Designing a minibinder against a bacterial thiamine-binding protein domain

A lone tryptophan marks one end of the binding site on this target, a bacterial thiamine-binding protein domain-containing protein. It sits on a helix that runs alongside an exposed β-strand. All structures and binding outcomes here are computed rather than measured.

Target sequence: MMVEFSILPLGKDAHLSKYIAEAVKIVHASGIEYRLTPMGTLLVGEWEPVMAIVRQCHEAVRAQSDRVMTRIKIDDVKAAEKMPEDKIASVEKLLGFQVRK

Starting binder, 87 residues: GSVFVSIELKKDEDGEPYYEYVFQITVMEGGDEVTLREVVEAEVSVPPERLLGIVLDILADRLSPEMRERMREKFNEELAAVRARHN

Backbone model:
Amino acid sequence: MMVEFSILPLGKDAHLSKYIAEAVKIVHASGIEYRLTPMGTLLVGEWEPVMAIVRQCHEAVRAQSDRVMTRIKIDDVKAAEKMPEDKIASVEKLLGFQVRK
Amino acid sequence: GSVFVSIELKKDEDGEPYYEYVFQITVMEGGDEVTLREVVEAEVSVPPERLLGIVLDILADRLSPEMRERMREKFNEELAAVRARHN
Repeated sequence: MMVEFSILPLGKDAHLSKYIAEAVKIVHASGIEYRLTPMGTLLVGEWEPVMAIVRQCHEAVRAQSDRVMTRIKIDDVKAAEKMPEDKIASVEKLLGFQVRK
Repeated sequence: GSVFVSIELKKDEDGEPYYEYVFQITVMEGGDEVTLREVVEAEVSVPPERLLGIVLDILADRLSPEMRERMREKFNEELAAVRARHN
């Protein structure tokens, strides 16, 4: 199954790359199959492990913001995603390692 | 704290139907108002009760027992309403 999620702090100038990098760090460390997308982060795996990772990412962003919106898209179709190169490069610079494309 | 739930049947850019679930809570933490909003977009085949379970788990450390029950009640009301509109 595939789940695409994004976690957005609301109400102030958000540096999206910073929050995306925090979430990607958690996702990468988990060992789950993932890809960054224009809409967020696509996870491929079983329901329970996928949702546990989404919860961890939500908690990490919530620790830094009083208002958070989490968007979760649940889909049974195969992933066919293309990541914007600028977004990936910005995240990789913050992380210090390359993400899967 | 306040609890909001909505469920709507929508169409994506290709015209395919999906449900949009919105769950929002507002609570006071240390004198500050905290708002958490979960938007779930799911194929119509995904069981709505499973989505409620996930959102309750994501919000678990912010939901009192009373808020959990209120969210469950509002979810059931919205689910019945959307089903009635589209039967």

The binder's strand 3 pairs with target residues 66 to 74 through backbone hydrogen bonds, while its helix 1 lies against target W47, M51 and H58. Every mutation is on the binder, and each variant is compared with the baseline, meaning the best design so far.

With A42L/I58V, predicted affinity falls far below the baseline. A42, on strand 3, only grazes target I74, while I58, on helix 1, rests against target H58. The variant has no reliable modelled placement, so neither mutation can be singled out.

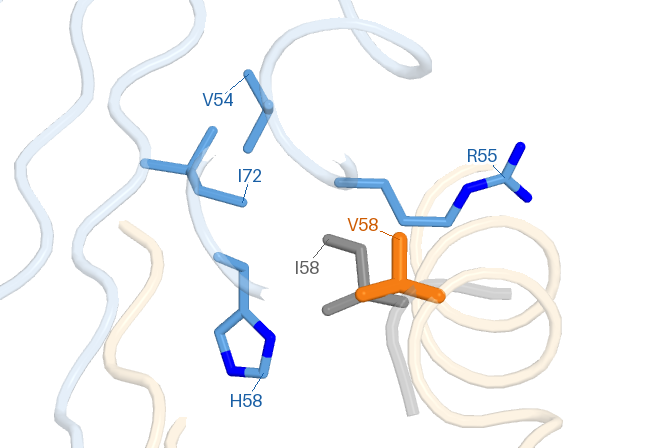
I58V overlaid on the baseline pose, with the old side chain gray, the new one orange and target V54, R55, H58 and I72 blue. In every panel, a dashed line is a polar contact in that particular model; a bond that most other predictions lack is treated as absent in the text.

The V39Y/A42V form is predicted to grip the target far less tightly. V39 lies midway along the paired strand, against target M69 and R71. Tyrosine may be too bulky there, but no dependable pose emerges, and A42V could also contribute.

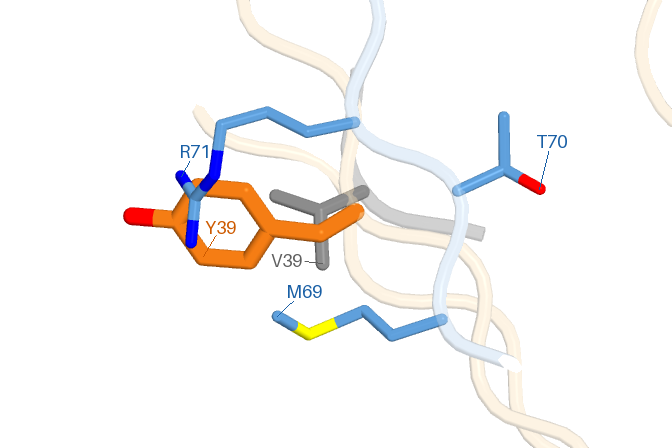
V39Y overlaid on the baseline pose, beside target M69, T70 and R71.

The modelled interaction suffers with V34Q/L36W. On strand 3, V34 touches target D66, and L36 sits among target H58, R62 and V68. The large indole may fit poorly, though the variant's placement is too uncertain to tell.

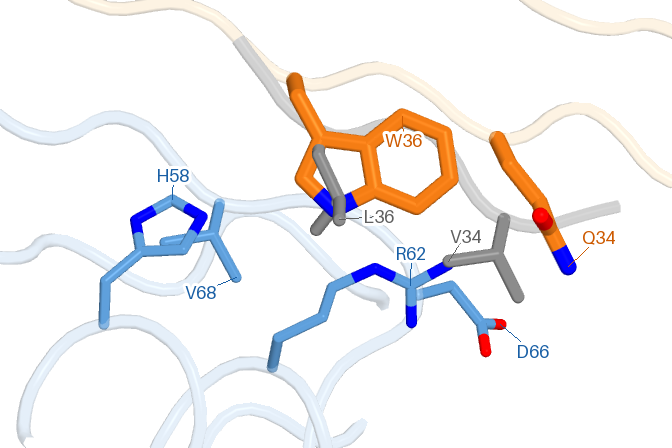
L36W and V34Q near target H58, R62, D66 and V68.

The E38K/A42Q/I54E variant is expected to bind much more weakly than the baseline. E38 hydrogen-bonds to target H58 and T70, and I54 covers target W47 and M51. A carboxylate against that greasy pair is plausibly costly, but three mutations and no convincing pose leave the cause open.

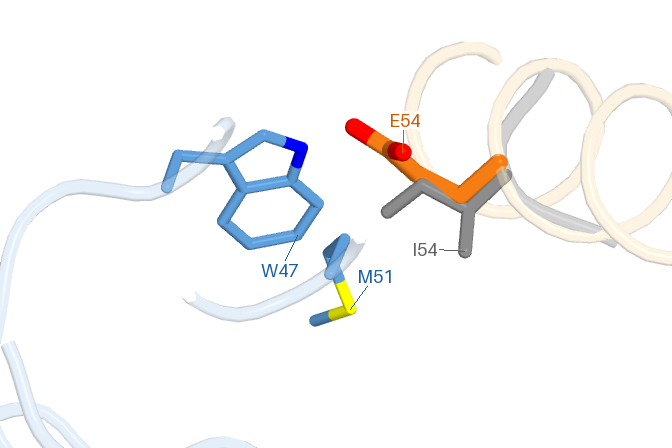
I54E overlaid on the baseline pose, facing target W47 and M51.

Following R37A/I54Y/D57Y, predicted binding is essentially unaltered. A37 keeps the backbone pairing, Y54 extends its reach to target I72, and Y57 settles against target A52 and R55. However, binder L36 and E38 lose contacts with target H58, which may cancel the gains.

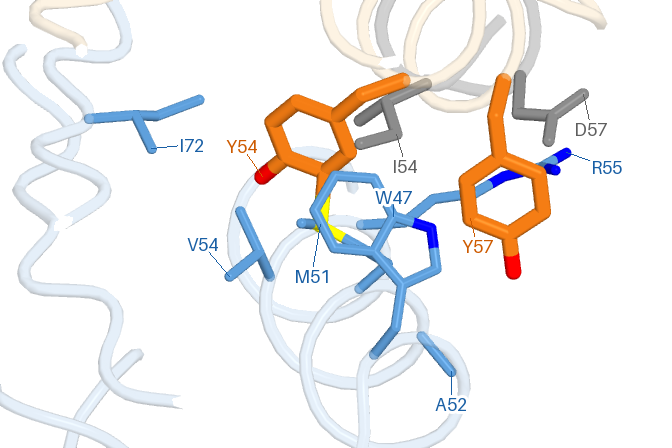
I54Y and D57Y among target W47, M51, A52, R55 and I72.

With L36D/E38I, predicted affinity rises sharply, and this becomes the baseline. Where leucine offered only packing, D36 hydrogen-bonds to target H58 and forms a salt bridge with target R62, so an acid seems to suit this polar, positive spot. I38 gives up glutamate's hydrogen bonds and only brushes the target, but β-branched residues favor strands, and nearby V40 and E41 gain packing. Either mutation, or both, could be responsible.

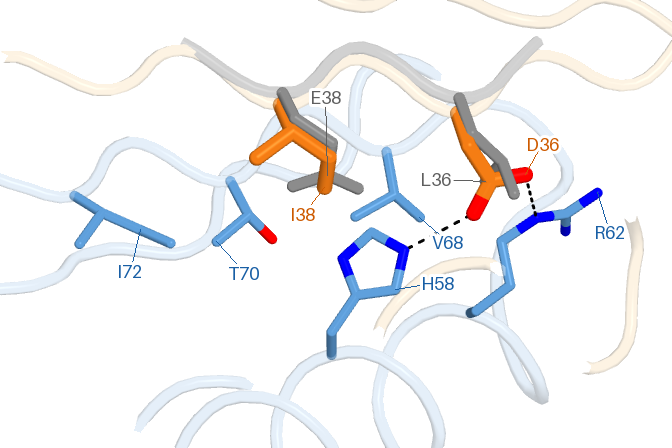
L36D and E38I beside target H58, R62, V68, T70 and I72.

The D32K/I54A form is expected to grip more tightly, and both mutations carry forward. D32, on strand 3, has no lasting partner, whereas K32 makes a salt bridge with target D66. A54 still touches target W47 and M51 despite its size. The new charge pair is an appealing explanation, though it is not tested alone.

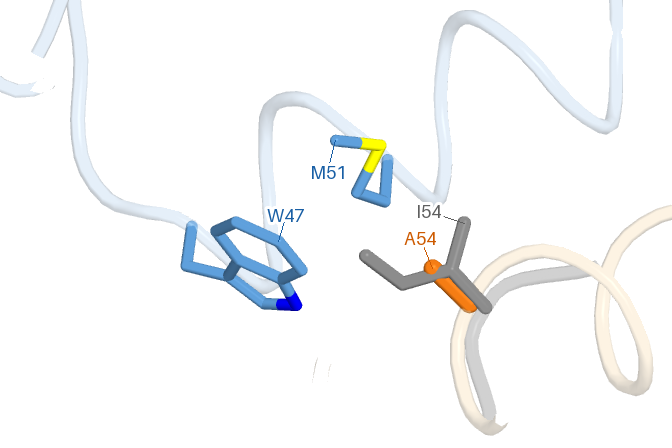
I54A facing target W47 and M51.

The computed interaction is largely unaffected by K32H/D36E. H32 trades the salt bridge to target D66 for a hydrogen bond, and E36 preserves the polar links to target H58 and R62. Position 36 apparently accepts either acid.

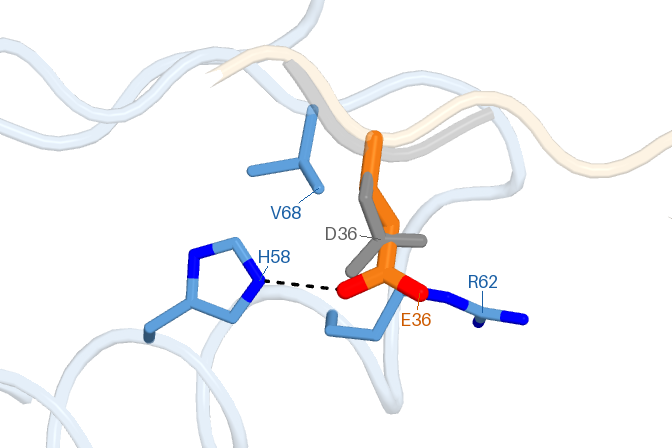
D36E beside target H58, R62 and V68.

The T35N/I58Y variant is expected to bind far more weakly. N35 keeps the backbone pairing but loses threonine's packing against target R67. Y58 adds target V54 to the R55 and H58 contacts of isoleucine, while binder D36 stops packing against target H58. The ring may crowd that histidine, and asparagine is also a poorer strand former.

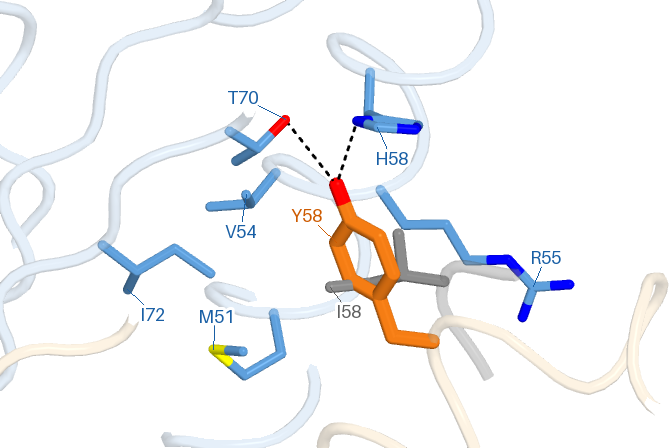
I58Y among target M51, V54, R55, H58, T70 and I72.

Following D36Q/I38T/L51M, predicted binding is greatly reduced. Q36 still hydrogen-bonds to target H58 but, being neutral, loses the salt bridge to target R62. Position 38 shifts its packing from target H58 to T70, and position 51 on helix 1 stays marginal. The result fits a role for the charge at 36, without isolating it.

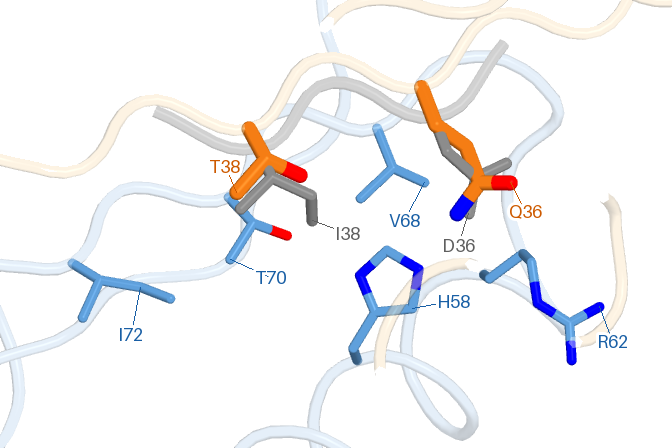
D36Q and I38T near target H58, R62, V68, T70 and I72.

With E41I/R62A, predicted affinity roughly matches the baseline. I41 retains the backbone bonds to target I72 and I74 and the packing against target K73, none of which appears to need an acid. Shortening binder R62 removes a positive charge near the target's own R62, with no evident net benefit.

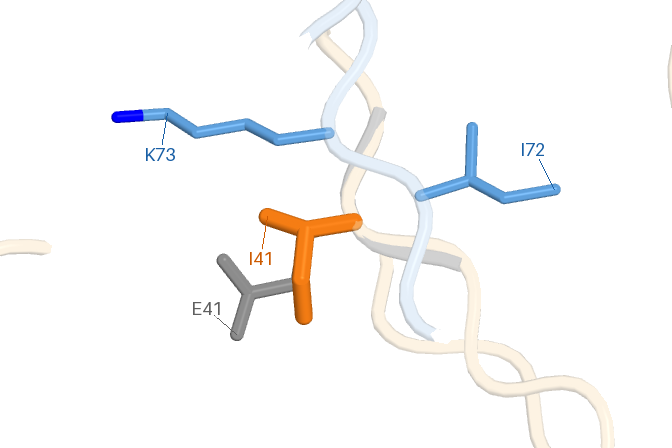
E41I alongside target I72 and K73.

The T35I/A42P form is modelled to grip about as tightly as the baseline. I35, β-branched like threonine, keeps both the pairing and the contact with target R67. P42 eases away from target I74. Proline may be tolerated because position 42 makes no backbone hydrogen bond to the target.

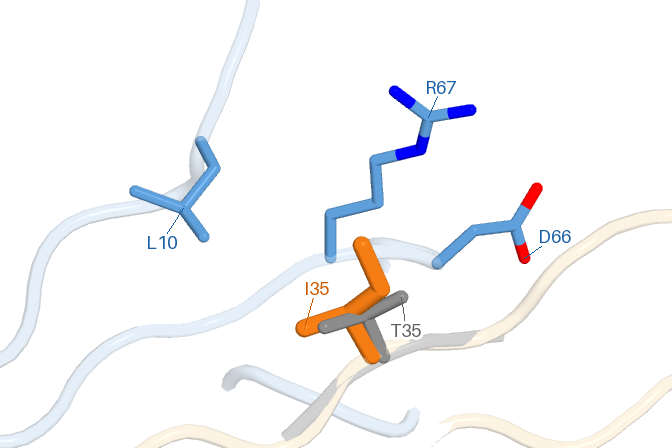
T35I near target L10, D66 and R67.

The predicted interaction changes little with K32N/A42L/D61Y. N32 loses the salt bridge to target D66, while Y61, on helix 1, swaps one with target R62 for packing across target H58, E59 and R62, so the effects may balance. L42 stays against target I74. Its tolerance here casts suspicion on I58V in the first variant, although the background differs.

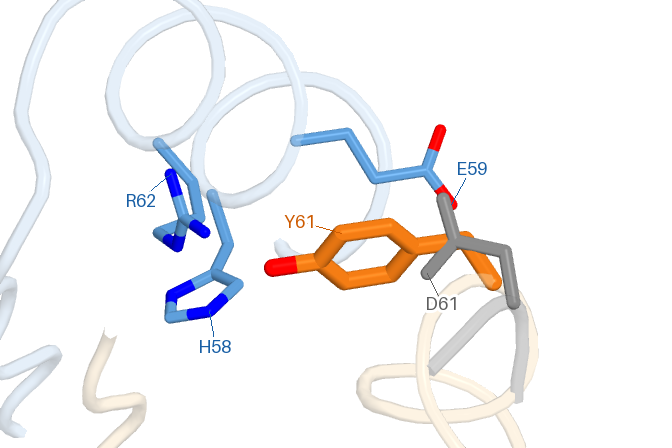
D61Y against target H58, E59 and R62.

The L51F/L59T variant is predicted to show much weaker binding. F51 presses on target W47 and I74, which leucine hardly reaches, but binder V46 and A42 lose their respective contacts with them. T59 loses a faint contact with target H58. The ring may displace its neighbors, or threonine may destabilize helix 1.

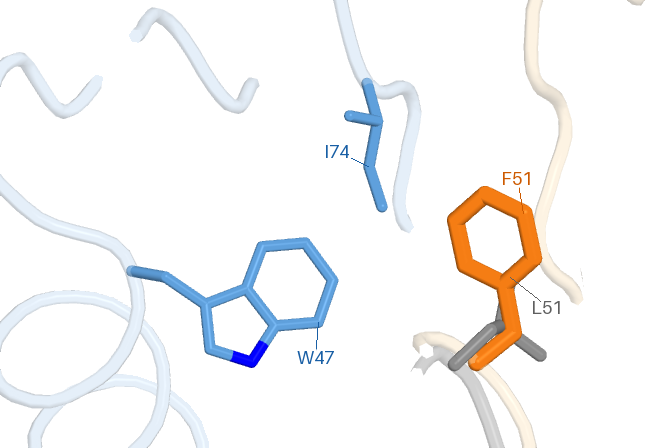
L51F beside target W47 and I74.

Following E41P/E43K/R62E, computed binding is greatly reduced. No trustworthy pose emerges, even though two mutations reverse charges that sat near like charges on target D75 and R62. Proline is the likely culprit: E41 pairs with target I72 and I74 through its backbone, and proline has no amide hydrogen to donate.

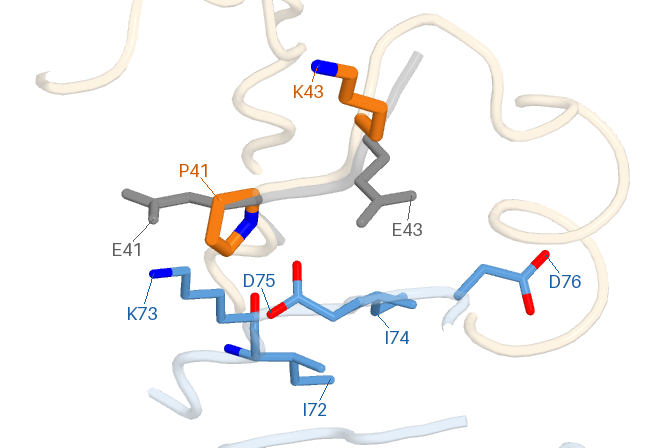
E43K and E41P overlaid on the baseline pose, along target I72, K73, I74, D75 and D76.

With K32R/E43G/L51V, predicted affinity increases, and these mutations are kept. R32 maintains the salt bridge to target D66, G43 removes an acid beside target D75, and V51 only skims target W47. Binder R62 also gains a salt bridge to target E59, and binder D61 switches from target R62 to R55. Relief of repulsion at 43 is plausible, but the credit cannot be divided.

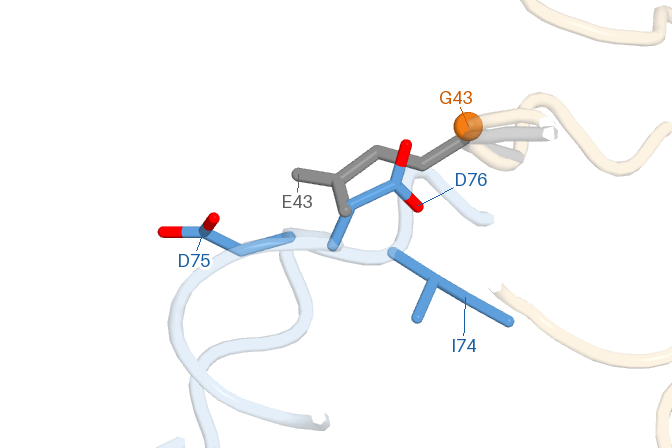
E43G near target I74, D75 and D76.

That variant is the best overall. It carries D32R/L36D/E38I/E43G/L51V/I54A relative to the start and is predicted to bind far better, with a confidently modelled interface.

Final binder: GSVFVSIELKKDEDGEPYYEYVFQITVMEGGREVTDRIVVEAGVSVPPERVLGAVLDILADRLSPEMRERMREKFNEELAAVRARHN

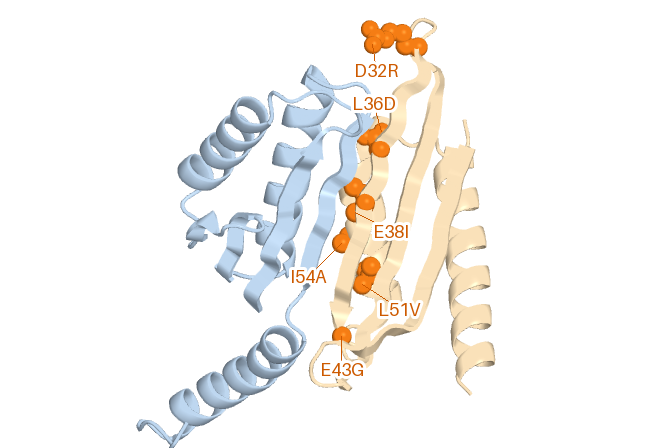
The final complex, with the target pale blue, the binder pale orange and side chains that differ from the start as orange spheres.

The predictions favor a binder built around strand pairing through positions 35, 37, 39 and 41. Side chains at 37 and 41 can vary, while β-branched residues suit 35 and 39. Around that strand, the predictions favor an acid at 36 for target H58 and R62, isoleucine at 38, a basic residue at 32 for target D66 (though neutral ones are tolerated), and no acid at 43 beside target D75. On the helix, isoleucine at 58 suits target H58, position 54 covers target W47 and M51 with anything from alanine to tyrosine among the uncharged residues tried, and R50 lies against target W47 while pairing with target E48.

Because the mutations come in groups, the warnings are inferences. The predictions argue against proline at 41, losing the charge at 36, an acid at 54, and large aromatics at 36, 39, 51 or 58.